# Side-chain requirements of a minibinder against a DUF4878 domain

A site that combines an exposed strand edge, nonpolar patches and scattered charges poses a mixed chemical problem: a binder must pair backbone hydrogen bonds and bury hydrophobic surface without stranding polar groups. Here the site belonged to a DUF4878 domain-containing protein from Halobacteriovorax, and the partner was a 63-residue minibinder. All structures and binding effects below came from computational prediction, not from experiment.

Target sequence: MRKLLFIVAALLLSGCFKEKGAEETLSNFVKERFSGSLDRNEMGDYLSGQMKDSILSMEEEEFEKFSDLSKYKKKIFKIVHANCSEAKCFITYLISYDQYGESTKDYRVDNKKIAEMIKIENAWKIENVTNVKTYIDAENALDIESK

Starting binder: KRYEVEFNGNNDLLDMEAIHAVVEKLLKAEDDDGDDDDERVVRVYPASGKSPPAVLVFRLRPR

This is the structural model for those sequences.
Amino acid sequence: MRKLLFIVAALLLSGCFKEKGAEETLSNFVKERFSGSLDRNEMGDYLSGQMKDSILSMEEEEFEKFSDLSKYKKKIFKIVHANCSEAKCFITYLISYDQYGESTKDYRVDNKKIAEMIKIENAWKIENVTNVKTYIDAENALDIESK
Amino acid sequence: KRYEVEFNGNNDLLDMEAIHAVVEKLLKAEDDDGDDDDERVVRVYPASGKSPPAVLVFRLRPR
């Protein structure tokens, strides 16, 4: 099955009894961000280092912009590679989302990113995220392309 | 149609605000026809207003 692994992991089932590990932490963070269920402190609890400091010290106006994903819909989240040691994981993942709104043409974004996860006090945290590649697909052609 | 976006720096977990700004710039330039601007370079500053940590430069290329 395609990534039936996804199903297996999800089952995991995961969701039923334990949620652990760096991959599940990253996945839960992404899911909760798009669902709008994280306030500032909850978001900071997923993070460490500079990212955490940034979230906790962000001015309210900036945080509202950063955290408001209401015009976006997550379409794909997929971990394609994880390179982990005892207390650190580098997770390469794909995330795609659609954007739609009244004043903006609809588009889709496909991202490839690497999350650096570290284990602190028996919990995995996101320490850093690096952008690897980003594509934008517009449902209506943007003027810079013509066919 | 697919466009590739280049970042000149690392960012937060999701760069959605920066990408949205890029798309809006492309909308504003649609009359420009883009003869010599097929790859747009857009600078996006964090909204902090204090001491921006980085300047983001985006290039969009048709794929």

The binder's first strand paired with target T134, I136 and A138, while its helix lay across the neighboring surface. Mutations always refer to the binder. Each variant was made from, and compared with, the best design so far, called the working design.

## The helix end and the first strand

L27R had a positive predicted effect and was retained. Near the end of the binder helix, leucine had packed against target K105 and L142; arginine instead formed a salt bridge with target D106. Charge pairing probably outweighed the lost packing, even though binder E24 now also lay near that aspartate.

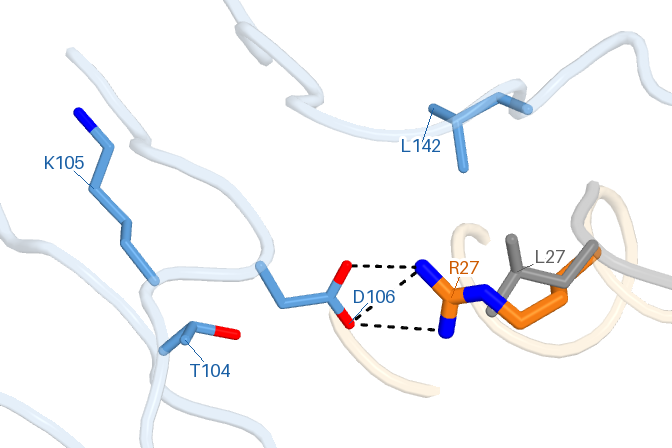
L27R near target K105, D106 and L142, with the old side chain in gray, the new one in orange and target residues in blue. Each close-up shows one of several predicted models, with close polar atoms joined by dashes; the text follows the consensus of the predictions, so the two can differ.

With K1M, D31A and S48A, the modelled interface improved greatly, and all three entered the working design. The binder's first residue kept its backbone hydrogen bond to target A138, loop position 31 remained without a stable contact, and loop residue A48 only grazed target E62. These small differences did not explain the gain.

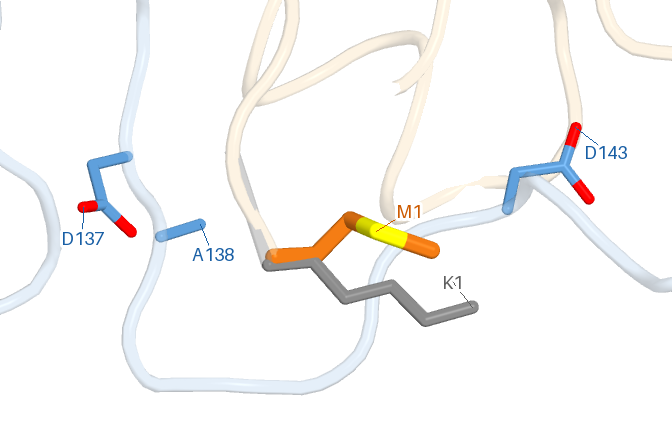
K1M beside target D137, A138 and D143.

M1G, N10Q and A31H sharply reduced predicted binding. Glycine preserved the backbone bond to target A138, binder loop position 10 went from packing on target T130 to brushing it, and H31 found no partner. Added strand flexibility or looser loop packing may have contributed.

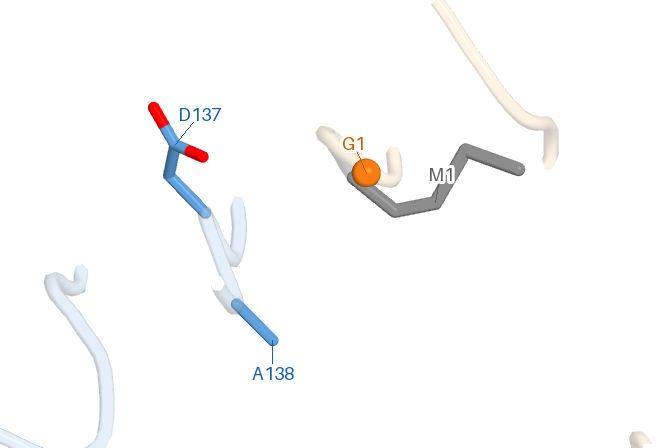
M1G beside target D137 and A138.

## The helix start and middle

For V5I, D12E and R40E, the predicted effect was strongly negative. Binder I5 reproduced valine's contacts with target T134 and I136. E12, early in the helix, kept the salt bridge to target K113 but no longer packed against it. On the second strand, position 40 lost its marginal contact with target D143 and K147, and binder Y3 and L26 both came away from target L142. No single cause could be isolated.

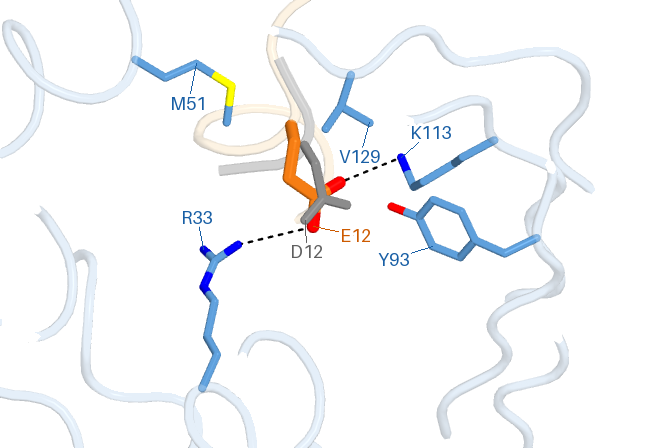
D12E among target R33, M51, K113 and V129.

The modelled interface deteriorated markedly with D15Y, R40A and L60F. Helix position 15 exchanged its salt bridge to target K113 for packing against target Y97, N111 and K113, while the two strand positions lost only faint contacts. An aromatic ring was plausibly a poor substitute for a carboxylate beside this lysine.

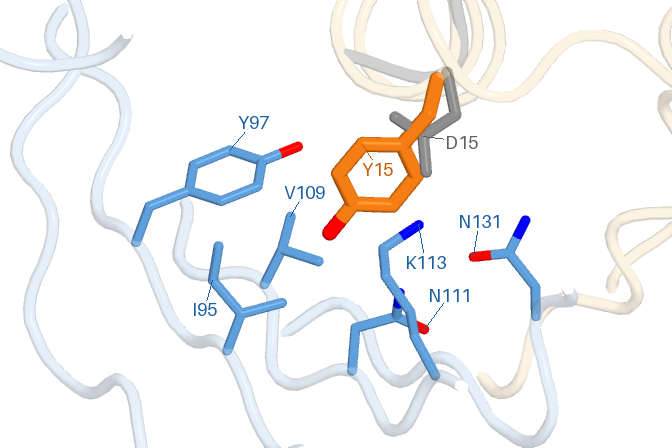
D15Y near target Y97, N111 and K113.

M16I left predicted binding essentially unchanged and was not adopted. Like methionine, isoleucine reached from the helix to target F34, L69, Y72 and Y97, suggesting that this largely aromatic pocket accepted either nonpolar shape.

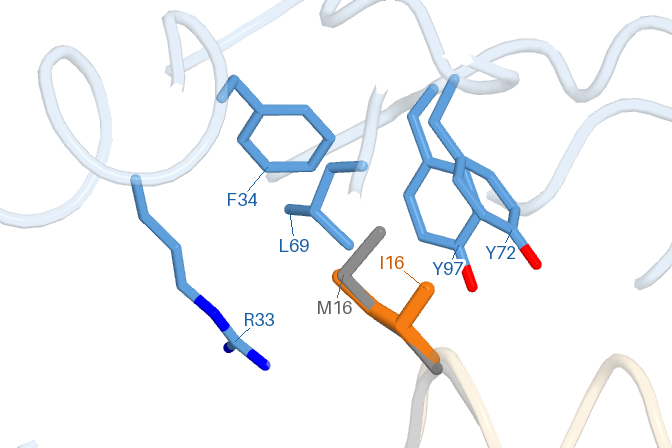
M16I with target F34, L69, Y72 and Y97.

L26H had a large negative predicted effect. Leucine, late in the helix, had packed on target L142. Histidine packed instead on target D143 and I144, with a backbone hydrogen bond to D143. The new contacts apparently could not replace the hydrophobic pairing of leucine with leucine.

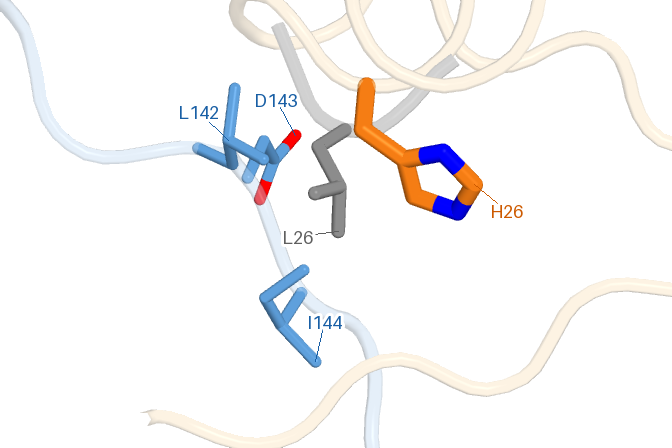
L26H beside target L142, D143 and I144.

Combining R2L, M16Y and A47I greatly reduced predicted binding, and the binder could no longer be placed reliably. Previously, binder R2 had formed salt bridges with target D110 and D137, M16 had occupied the aromatic pocket, and A47 had grazed target E62. Lost charge pairing and a crowded pocket were both possible causes.

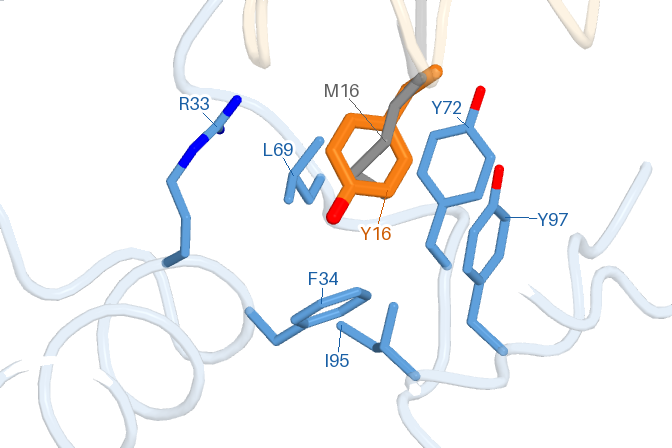
M16Y with target F34, L69, Y72 and Y97.

D15E, S51N and R63Q improved the modelled interface and were carried forward. The longer glutamate kept the salt bridge to target K113 and added a hydrogen bond to target N111. The binder's terminal Q63 gained packing on target Y135, whereas loop residue N51 made no lasting contact. Either new interaction could have helped.

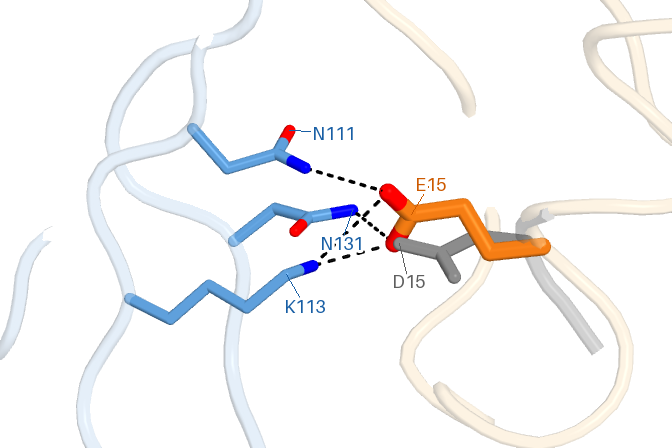
D15E near target N111, K113 and N131.

When M16I was applied to this updated working design, predicted binding was again about the same. Isoleucine matched methionine's pocket contacts, although binder D12 lost a salt bridge to target R33. Methionine stayed.

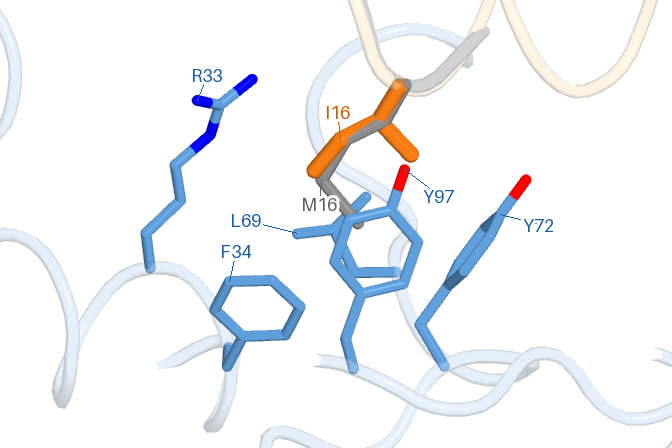
M16I with target R33, F34, L69, Y72 and Y97.

H20D, D35G and L60F produced a strongly negative predicted effect. In mid-helix, aspartate kept histidine's hydrogen bond to target Y107, added one to target Y72 and formed a salt bridge with target K71. Binder F60 reached target I144, and loop position 35 stayed out of contact. However, binder L13 lost target L47 and binder V23 lost target I136, so the polar gains may have cost hydrophobic packing.

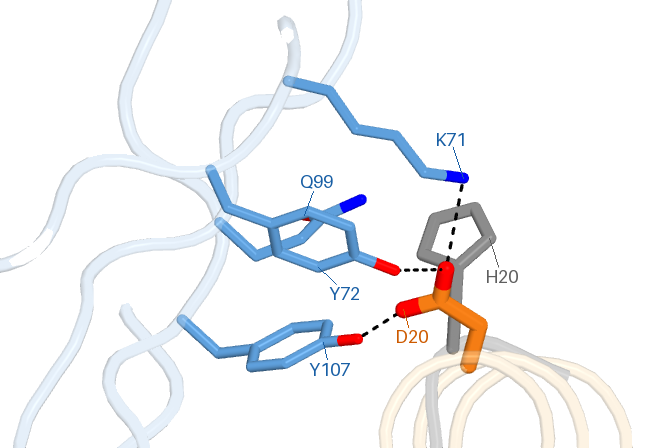
H20D among target K71, Y72, Q99 and Y107.

I19T reduced predicted binding. This helix isoleucine had covered target V109 and I136, but threonine reached only I136, and binder R2 also lost its salt bridge to target D137. The smaller, more polar side chain probably left the nonpolar patch underfilled.

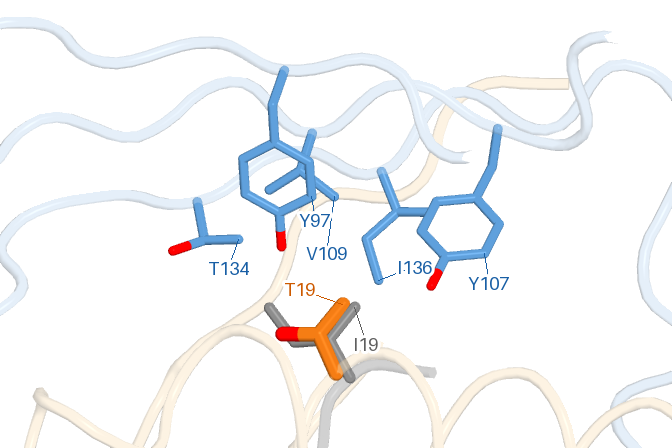
I19T near target Y107, V109 and I136.

With E15Q, R27Q and K50R, the modelled interface deteriorated. Binder Q15 hydrogen-bonded to target N111, K113, N131 and T134 but lacked the charge for a salt bridge. Binder Q27 lost target D106 and L142, and loop position 50 gave up its salt bridge to target E62. Neutral hydrogen bonds seemed not to compensate for the lost ion pairs.

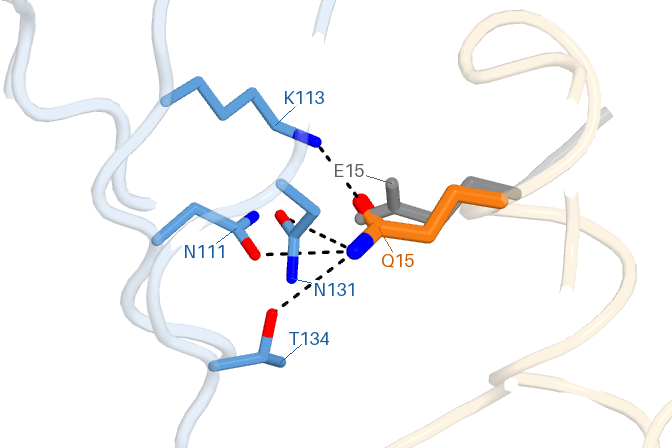
E15Q among target N111, K113, N131 and T134.

L14K, M16Q and A47V lowered predicted binding substantially. Helix position 14, which had only brushed target M58 and F66, gained a salt bridge to target E62, while binder V47 made no stable contact. Binder Q16 hydrogen-bonded to target Y72 and Y97 but lost target F34. Burying an amide in this pocket may have been costly.

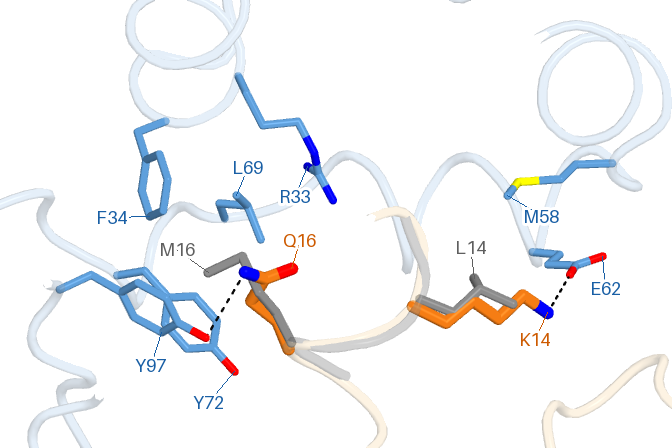
M16Q and L14K near target F34, M58, E62, Y72 and Y97.

## The strand edge and the helix face

The predicted effect of Y3R, E17Y and L26E was strongly negative. Binder Y3 had paired with the backbone of target I136 and, like binder L26, packed on target L142; neither charged replacement held a contact. Helix position 17 traded its salt bridge with target K65 for packing. The binder shifted and lost its backbone bond to target A138, consistent with the loss of a hydrophobic anchor at the strand edge.

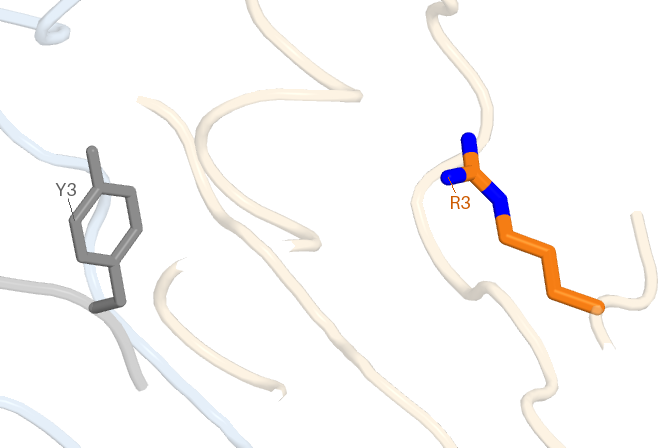
Y3R, with the old binder laid onto the new pose and no target residue close enough to be drawn.

After H20W, R40Y and A48N, predicted binding was greatly reduced, with no dependable binding position. Binder H20 had hydrogen-bonded to target Y107, R40 had paired with target D143, and A48 had grazed target E62. Tryptophan's bulk or the missing charge might have been responsible.

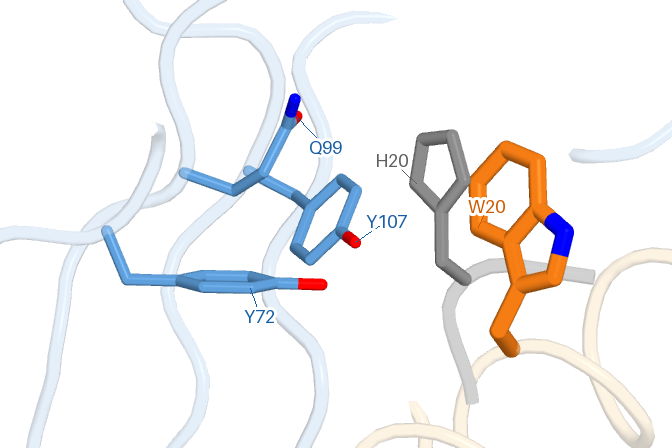
H20W near target Y72, Q99 and Y107.

Y3I, E15Y and R40A made the modelled interface deteriorate severely. Binder I3 preserved strand pairing with target I136 but lost tyrosine's packing and hydrogen bond to target L142. Binder Y15 contacted target N131 and T134 in place of N111 and K113, and A40 could not bridge to target D143. These losses probably added up.

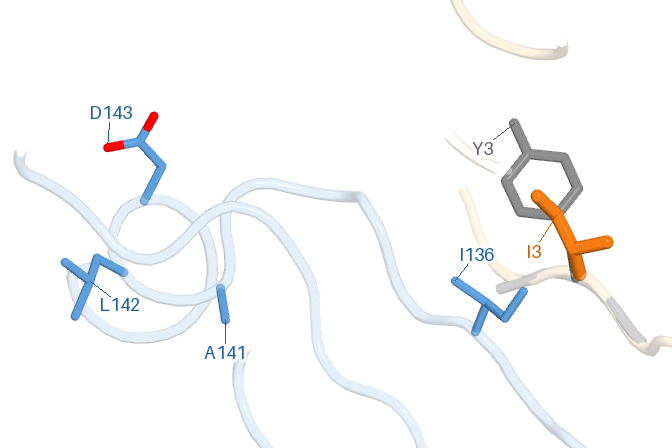
Y3I beside target I136, A141, L142 and D143.

F7V, D12M and L13H had a negative predicted effect. Shortening binder strand residue 7 removed its contact with target N131. Binder M12 packed on target M51 but forfeited salt bridges to target R33 and K113. Binder L13 had nestled among target L47, M51, I55 and F66, whereas histidine merely skimmed target S54 and M58, suggesting a poor match to that hydrophobic cluster.

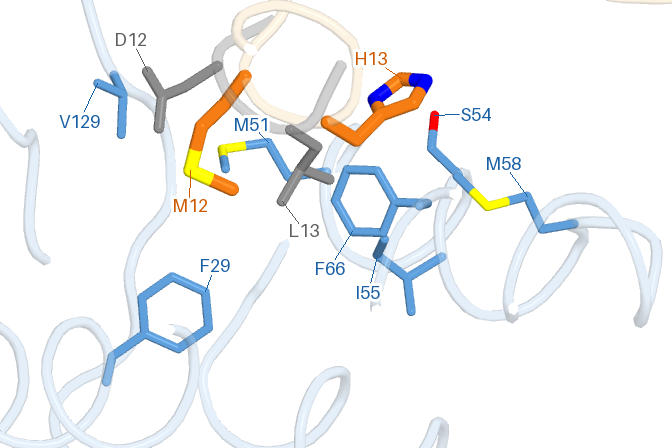
L13H and D12M near target M51, S54, I55, M58, F66 and V129.

## The complete interface

The best design carried K1M, D15E, L27R, D31A, S48A, S51N and R63Q. Its predicted binding was greatly improved over the start, and its interface was modelled with confidence.

Final binder: MRYEVEFNGNNDLLEMEAIHAVVEKLRKAEADDGDDDDERVVRVYPAAGKNPPAVLVFRLRPQ

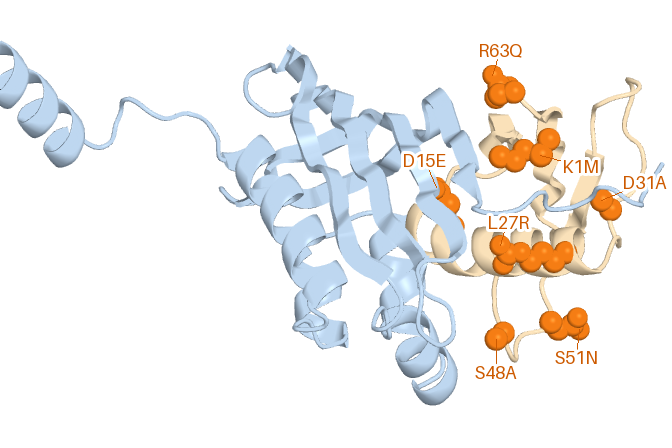
The final complex, with the target in pale blue, the binder in pale orange and side chains that differ from the start as orange spheres.

The predictions favored a binder strand paired with target T134, I136 and A138, alongside a helix with a nonpolar face. Single mutations gave the clearest evidence: binder position 16 accepted methionine or isoleucine in the aromatic pocket, 19 preferred isoleucine to threonine over target V109 and I136, 26 preferred leucine to histidine against target L142, and 27 preferred arginine to leucine near target D106.

Combined mutations pointed, less firmly, to binder Y3 at target L142, L13 in the cluster around target M51, and H20 at target Y107. They also favored acids at binder positions 12 and 15 facing target K113, and arginines at 2 and 40 facing target aspartates. The changes to avoid, according to the predictions, were polar replacements at the hydrophobic anchors, removal of paired charges and, tentatively, large aromatics at binder positions 15, 16 and 20. Extra hydrogen bonds did not rescue variants that had given up packing or salt bridges.